Interviewer: The target is a Trm112p-domain-containing protein from Spirotrichea: MKLITHNILMCNKKGCTTNNFPLKLVATNWKDLDTENAQQYNPALLQRLCEKIEWNALRQTVSTLNWGVNLPEQLSAELVQDEAFLQDLHLLLVKRQIVEGQMVCPNCERVYEIKNGIPNMLLREDEV

The starting binder is an antibody Fv: VH: QVQLQESGPGLVKPSQTLSLTCTVSGGPSGAGLWSWSWIRQPPGKGLEWIGVIFFELLDIYSPSLKSRVSISWDTSKNQFSLKLSSVTPADTAVYYCARGTGSRKNFALAYWGQGTMVTVSS VL: QSALTQPPSVSGTPGQSVTISCAGANNDGVVLNHVSWYQQLPGTAPKLMIYKVKKRSSGIPDRFSGSKSGNTASLTISGLQAEDEADYYCASYQIFQPQVFGTGTKLTVL

Folding the sequences together gives this model.
């Protein structure tokens, strides 16, 4: 699972309507995709992603992962043009894949497992 | 309002790659979750979901087509494309592009193109 | 390819109510979640009618209603009109999962 995927995921359990995003992420195993299996570095794409992503959710999540990257509190026009910053975003959003881990809803504590790089967002019949 | 239009060849020979483009015009500006989908319908048959792309890079495909299909986004032309490799006559269908509503809570296909007929024949 | 099961056809007379069913496959692990319904007139693209089980899309008359009980969803059309004659498809969506369409139902207005 990539962090760009995490940025769109929320708790889908019936009745869980507030404080259900972002899911609390624990990564127990991860890898970086090589250039043959990863999206190529595209600074224009990353600049557009800065306009579409939930920045505060990404920053909070990265701060808990201990991956040696610190994201600024706010985006700026200067920062979005910075090559080193865009390279960091490429790594975090696109290249790094979480292979094993968990996501926990901060409201209802529902656990969503990550196995073999795939988040299991499927709900039981009694949960929908 | 958002408008979607499919374009591409109407006739493709077996074993070739089917390549279709959806041109996107209109619609709201700003931040949001937009899902861009391809769906097909063989003549006289039901709808078959092919796949979706999110954020111009995150793709999910039908398990039955995953080995032969790719969806990609072209930002310079505001277009997304479908490539389906190694086609057979069974891939003959009307192909639709569609967009979701841009909500994390609702990905129902609210906007559809008019469809384009693709025939796979020798 | 998993599909949701719908009756191949249903019929009714003007003014009646008709119901179209949409069933998930319990043994295949296909669970209905966010159910949507699409109307397809001959030679046209599908049109979204109902989403999130029971919410009507913009401009859809209130005589179209959706429901779900267990692993079966239903589209009910009350006050049936000749213009309602079409093919109807259900679909099930869960976030970040492949979407699954139903087999389709031809509605005939007699």
């Amino acid at each position: 699972m990539k962090l760009i995927t995490h940025n769109i995921l929320m708790c889908n359990k019936k009745g869980c309507t507030t404080n259900n995003f972002p899911l609390k992420l624990v990564a127990t195993n991860w890898k970086d995709l090589d250039t043959e299996n990863a999206q190529q570095y595209n600074p224009a794409l990353l600049q557009r992603l800065c306009e579409k992503i939930e920045w505060n959710a990404l920053r909070q999540t990265v701060s808990t992962l201990n991956w040696g990257v610190n994201l600024p509190e706010q985006l700026s026009a200067e920062l979005v043009q910075d090559e080193a910053f865009l390279q960091d975003l490429h790594l975090l959003l696109v290249k790094r894949q979480i292979v094993e881990g968990q996501m926990v809803c901060p409201n209802c504590e529902r656990v969503y497992e990550i196995k073999n790089g795939i988040p299991n967002m499927l709900l039981r019949e009694d949960e929908v | 309002q958002v408008q979607l239009q499919e374009s591409g060849p109407g006739l493709v020979k077996p074993s070739q790659t089917l390549s279709l483009t959806c041109t996107v015009s209109g619609g709201p500006s700003g931040a949001g979750l937009w899902s861009w989908s391809w769906i097909r319908q063989p003549p006289g048959k039901g709808l078959e979901w092919i796949g979706v792309i999110f954020f111009e890079l995150l793709d999910i495909y039908s398990p039955s087509l995953k080995s032969r299909v790719s969806i990609s986004w072209d930002t310079s032309k505001n277009q997304f494309s479908l490539k389906l490799s190694s086609v057979t006559p069974a891939d003959t269908a009307v192909y639709y592009c569609a967009r979701g509503t841009g909500s994390r809570k609702n990905f129902a296909l609210a906007y559809w193109g008019q469809g384009t007929m693709v025939t796979v024949s020798s | 390819q998993s599909a949701l099961t719908q009756p191949p056809s249903v019929s009714g007379t003007p003014g009646q109510s008709v119901t179209i069913s949409c069933a998930g496959a319990n043994n295949d692990g296909v669970v209905l979640n966010h159910v949507s319904w699409y109307q397809q007139l001959p030679g046209t693209a599908p049109k979204l009618m109902i989403y999130k089980v029971k919410k009507r899309s913009s401009g859809i008359p209130d005589r179209f209603s959706g429901s779900k009980s267990g692993n079966t969803a239903s589209l009910t059309i009350s006050g049936l009109q000749a213009e309602d004659e079409a093919d109807y498809y259900c679909a099930s969506y869960q976030i970040f999962q492949p979407q699954v369409f139903g087999t389709g139902t031809k509605l005939t207005v007699l």

Where do they meet?

Designer: Around the target's hydrophobic Ile4, Ile8, Leu9 and Leu45, with charged Arg48, Lys52 and Glu54, and along its tail from Met121 to Val128. Binder residues carry VH or VL, all others are the target's, and numbering is sequential along each chain. Every structure and outcome here is a computed prediction, untested by experiment.

Interviewer: The first step puts tyrosine in place of VH Glu56, which touches Leu45 and salt-bridges Arg48 and Lys52, and asparagine in place of VL Phe96, which contacts Thr5, Ile8 and Leu9. Gain or loss for binding?

Designer: A large predicted loss. Tyrosine touches Leu45 and Arg48 without salt bridges, and asparagine meets Thr5 and Pro119. Lost charge pairing, lost hydrophobic contact or both could be responsible.

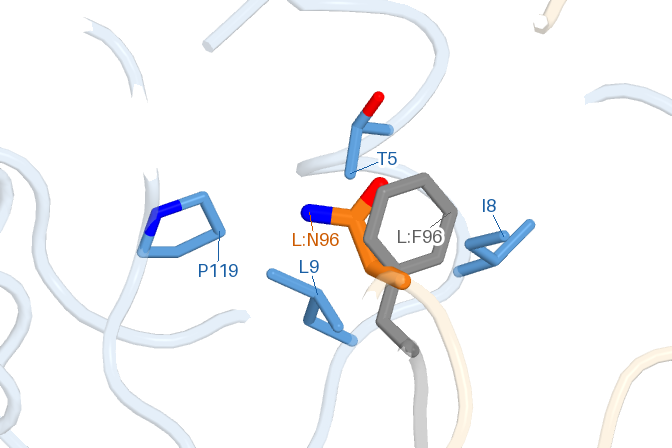
Asparagine (orange) in place of VL Phe96 (gray), with target Thr5, Ile8, Leu9 and Pro119 (blue). In every panel, a dashed line is a polar contact in that particular model; only those that persist from model to model count as bonds in the text.

Interviewer: VH Arg104 hydrogen-bonds to Asn7's backbone, touches Ile8 and salt-bridges Glu54. True or false: proline in its place costs binding.

Designer: True, predicted binding falls. Proline keeps only Ile8, suggesting the polar contacts matter.

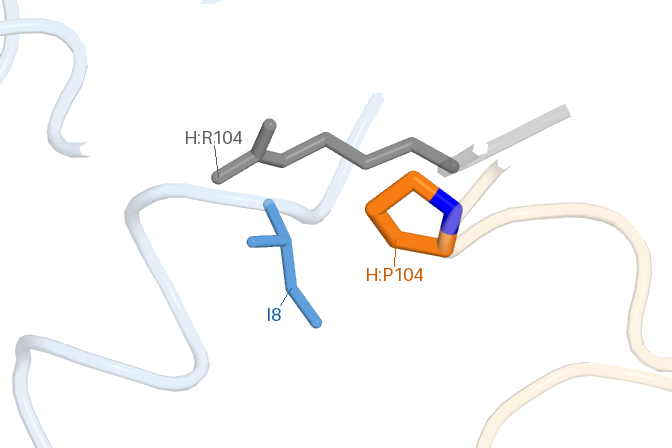
Proline in place of VH Arg104, with Ile8, the old binder overlaid on the new pose.

Interviewer: VH Phe55 contacts Ile4, Ile8, Leu49 and Lys52, and VL Val31 touches Glu125. How do leucine and arginine in their respective places affect the favourability of binding?

Designer: It is predicted to stay about level, so neither is kept. Leucine retains Ile4 and Lys52, while arginine skims the tail. Their separate effects are unresolved.

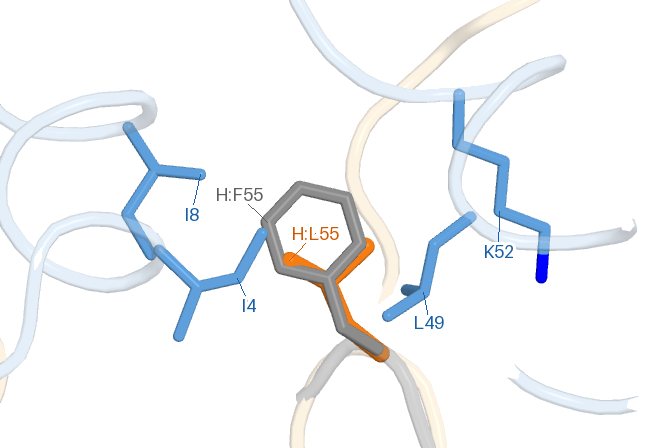
Leucine in place of VH Phe55, with Ile4, Ile8, Leu49 and Lys52.

Interviewer: Is valine in place of VH Arg104, the partner of Asn7, Ile8 and Glu54, favourable?

Designer: No, strongly unfavourable in the model. Valine reaches only Ile8, and probably lacks both the length and the charge needed here.

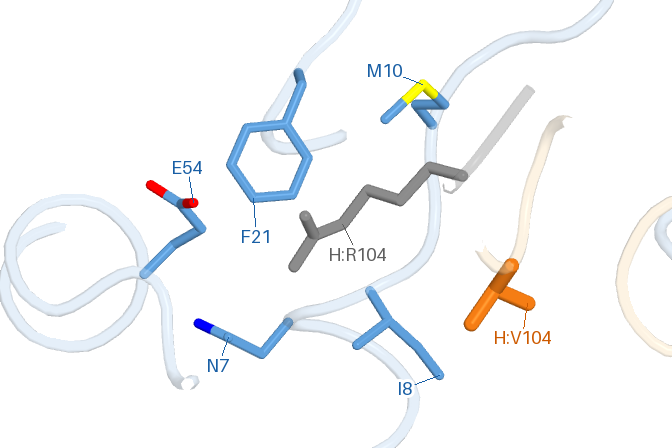
Valine in place of VH Arg104, with Asn7, Ile8, Met10, Phe21 and Glu54.

Interviewer: Does leucine in place of VL Phe96, which lies against Thr5, Ile8 and Leu9, cost anything?

Designer: No, it gains predicted binding, giving the best design so far. Leucine keeps Thr5 and Leu9 but releases Ile8. A smaller hydrophobic side chain may fit more comfortably, though the contacts alone don't explain the gain.

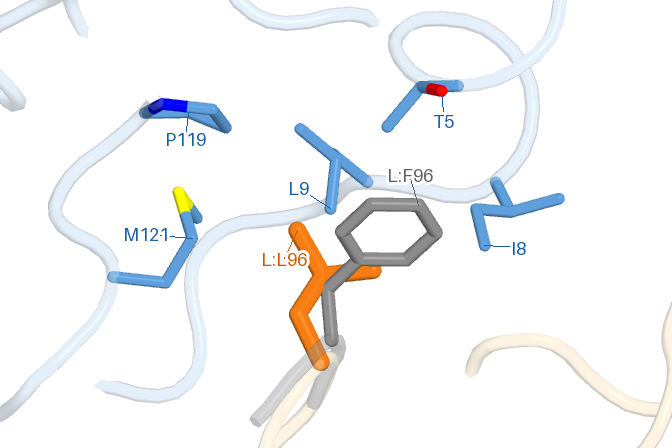
Leucine in place of VL Phe96, with Thr5, Ile8, Leu9, Pro119 and Met121.

Interviewer: Next come isoleucine in place of VH Leu58, now touching Ile4, and arginine in place of VL Gln94, which hydrogen-bonds to Leu123's backbone. Gain or loss?

Designer: A predicted gain, and both join VL Leu96 in the best design so far. Isoleucine contacts Ile4 and Thr5, while arginine loses the hydrogen bond and grazes Leu122. Isoleucine's branching may suit that helix, but neither mutation can be credited alone.

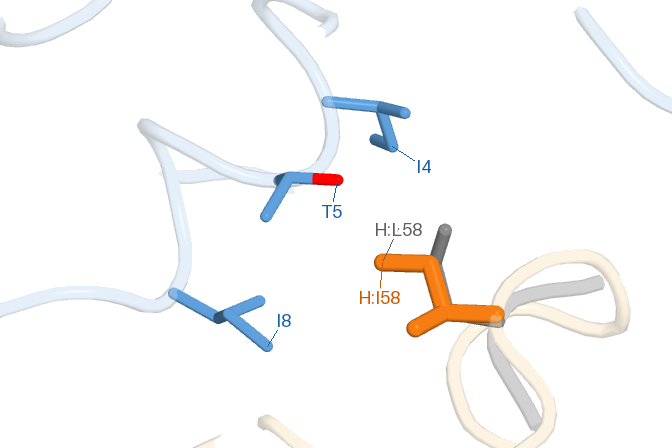
Isoleucine in place of VH Leu58, with Ile4, Thr5 and Ile8.

Interviewer: Take arginine in place of VL Val31, beside Glu125, and proline in place of VL Ile95, against Leu9 and Met121. True or false: binding suffers.

Designer: True, the predicted loss is large. Arginine contacts Leu123 and Arg124 and hydrogen-bonds to Leu123's backbone, while proline keeps only Met121. Leaving Glu125 or Leu9 could contribute.

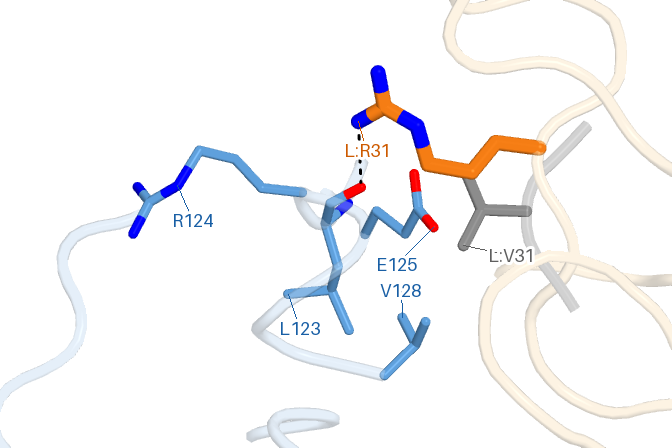
Arginine in place of VL Val31, with Leu123, Arg124, Glu125 and Val128.

Interviewer: VH Arg104 now engages Asn7, Ile8, Phe21 and Glu54. How does leucine in its place affect the favourability of binding?

Designer: It drops sharply in the prediction. Only Ile8 remains, so hydrophobic bulk apparently cannot replace the hydrogen bonds and salt bridge.

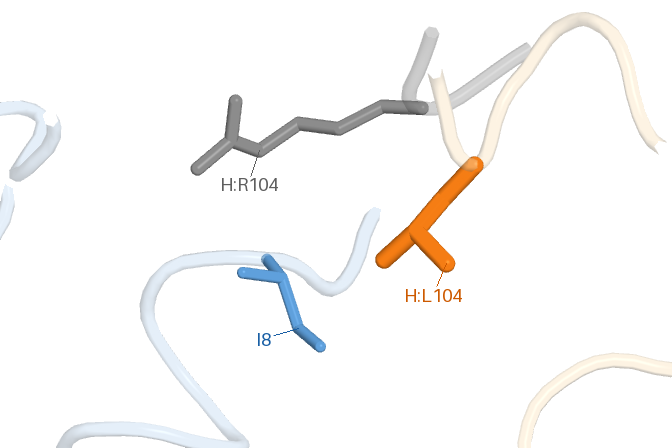
Leucine in place of VH Arg104, with Ile8, the old binder overlaid on the new pose.

Interviewer: Is arginine in place of VL Val31, Glu125's neighbour, favourable by itself?

Designer: No, it is predicted to be very unfavourable. Arginine merely brushes Leu123 and makes no salt bridge with Glu125. Since the earlier pairing with VH Leu55 is neutral, its cost may depend on the surrounding design.

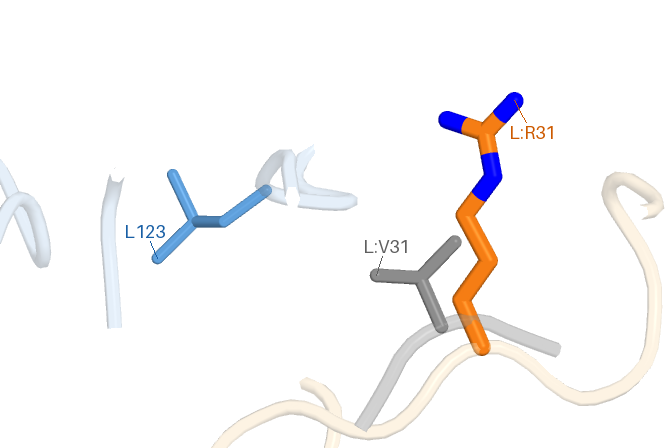
Arginine in place of VL Val31, with Leu123, the old binder overlaid on the new pose.

Interviewer: VL Ile95 touches Leu9 and Met121, and VL Leu96 touches Thr5 and Leu9. Does phenylalanine in place of each cost anything?

Designer: Yes, much predicted binding is lost. VL Phe95 trades Met121 for Ile8, and VL Phe96 adds Pro119. Two adjacent rings may crowd this patch.

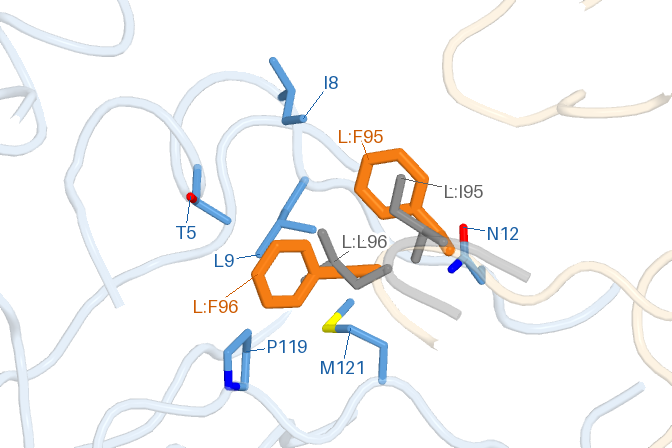
Phenylalanines in place of VL Ile95 and VL Leu96, with Thr5, Ile8, Leu9, Asn12, Pro119 and Met121.

Interviewer: Would phenylalanine in place of VH Lys105, which rests on Met10, be a gain or a loss?

Designer: A large computed loss. The ring adds Ile8 and Leu9, but VH Leu33 leaves Ile8 and VH Trp34 leaves Lys52. It may unsettle neighbouring loops.

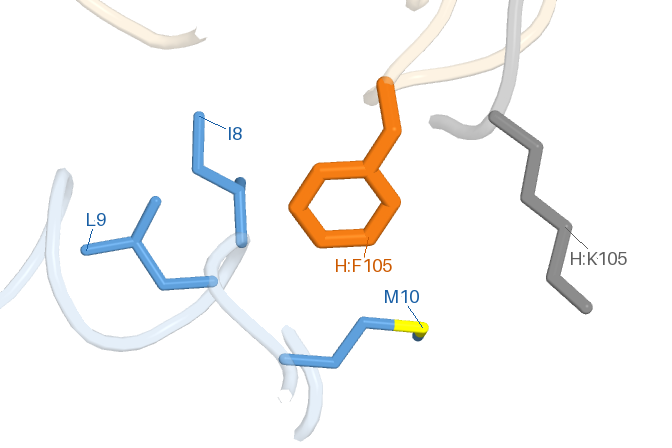
Phenylalanine in place of VH Lys105, with Ile8, Leu9 and Met10, the old binder overlaid on the new pose.

Interviewer: True or false: valine in place of VH Leu57, which contacts Gln39 and Leu45, costs binding.

Designer: True, and heavily, by the prediction. Valine keeps Gln39 but seems too short to reach the hydrophobic Leu45.

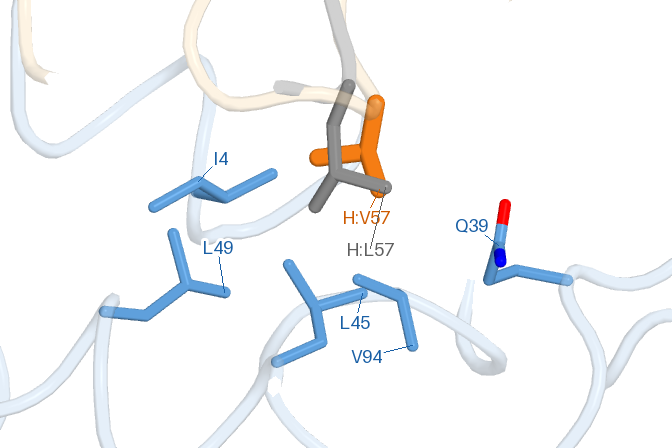
Valine in place of VH Leu57, with Ile4, Gln39, Leu45, Leu49 and Val94.

Interviewer: Combine phenylalanine in place of VH Lys105, on Met10, with arginine in place of VL Val31, on Glu125. What happens to the favourability of binding?

Designer: It falls steeply in the model. The ring contacts Ile8, Leu9 and Met10, and arginine hydrogen-bonds to Leu123's backbone. That apparently cannot offset packing lost by VH Leu33, VH Trp34 and VH Phe55.

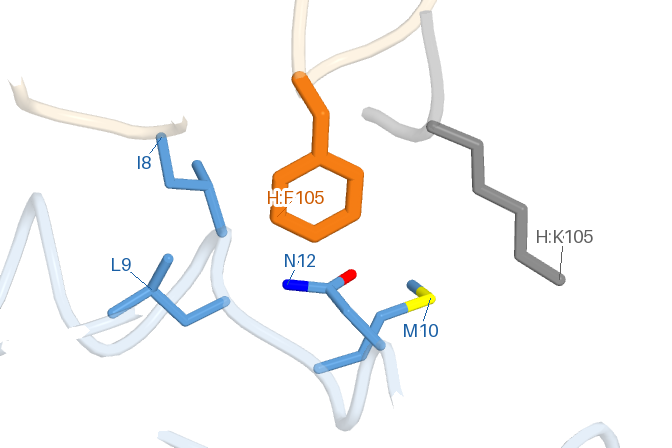
Phenylalanine in place of VH Lys105, with Ile8, Leu9, Met10 and Asn12, the old binder overlaid on the new pose.

Interviewer: Is phenylalanine in place of VH Lys105, Met10's partner, favourable alongside serine in place of VH Ala31, which grazes Glu51 and Lys52?

Designer: No, it is predicted to be unfavourable, though less so than phenylalanine alone. Serine brushes Lys52, and the ring touches only Ile8. Other contacts survive here, so losing the lysine itself may matter.

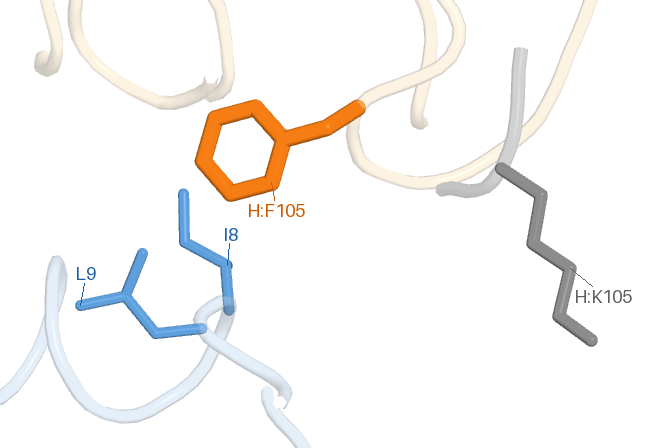
Phenylalanine in place of VH Lys105, with Ile8 and Leu9, the old binder overlaid on the new pose.

Interviewer: Does isoleucine in place of VL Leu32, which scarcely reaches Val128, cost anything?

Designer: Yes, a great deal of predicted binding. Isoleucine makes the same faint contact, while VH loses some packing against Ile8, Phe21 and Lys52. The local contacts don't explain this.

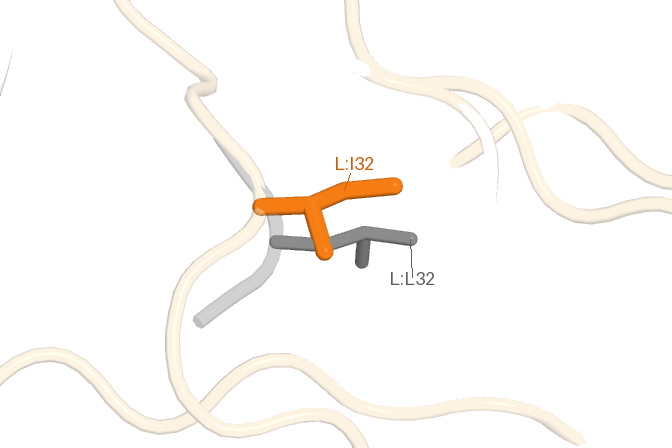
Isoleucine in place of VL Leu32, with no target residue close enough to draw.

Interviewer: Consider leucine in place of VH Arg104, which holds Asn7, Ile8, Phe21 and Glu54, with lysine in place of VL Leu32, near Val128. Gain or loss?

Designer: A large predicted loss. The binder cannot be placed reliably, so its new contacts are unknown. Losing the arginine is a plausible contributor.

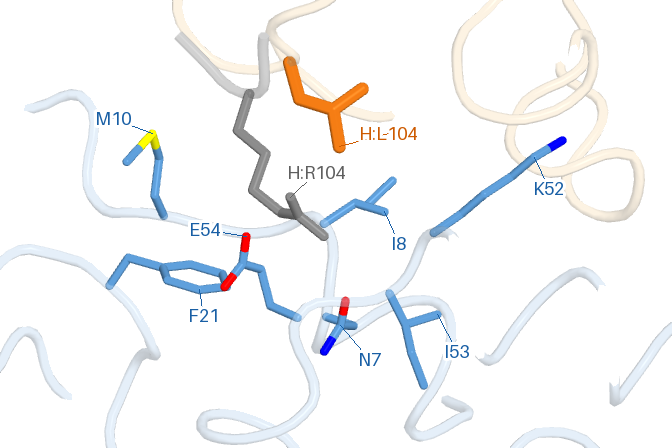
Leucine in place of VH Arg104, overlaid on the earlier design's pose, with Asn7, Ile8, Met10, Phe21, Lys52, Ile53 and Glu54.

Interviewer: Which design is best overall?

Designer: The one carrying VH Ile58, VL Arg94 and VL Leu96: VH: QVQLQESGPGLVKPSQTLSLTCTVSGGPSGAGLWSWSWIRQPPGKGLEWIGVIFFELIDIYSPSLKSRVSISWDTSKNQFSLKLSSVTPADTAVYYCARGTGSRKNFALAYWGQGTMVTVSS VL: QSALTQPPSVSGTPGQSVTISCAGANNDGVVLNHVSWYQQLPGTAPKLMIYKVKKRSSGIPDRFSGSKSGNTASLTISGLQAEDEADYYCASYRILQPQVFGTGTKLTVL

It is predicted to bind far better than the start, with a confidently modelled interface.

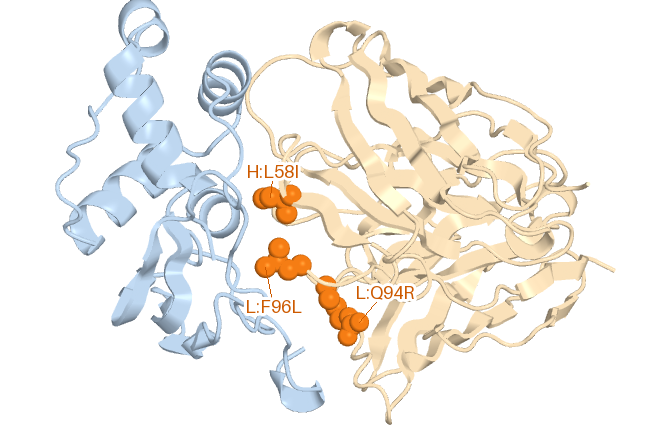
The final complex, target pale blue and binder pale orange, with side chains that differ from the start as orange spheres.

Interviewer: What does this target want from a binder?

Designer: The predictions favour arginine at VH 104, bonding to Asn7 and pairing with Glu54. They favour medium-sized aliphatic side chains against the hydrophobic surface: VL Ile95 and VL Leu96 on Leu9, VH Leu57 on Leu45, and VH Ile58 on Ile4, the last supported only together with VL Arg94. VH Phe55 adds broad packing and VH Glu56 pairs with Arg48, though neither is varied alone.

They also favour keeping VH Lys105, VL Val31 and VL Leu32. They argue against nonpolar replacements at VH 104, shortening VH 57, and phenylalanine at VH 105 or at VL 95 and 96 together, even where a ring makes new contacts.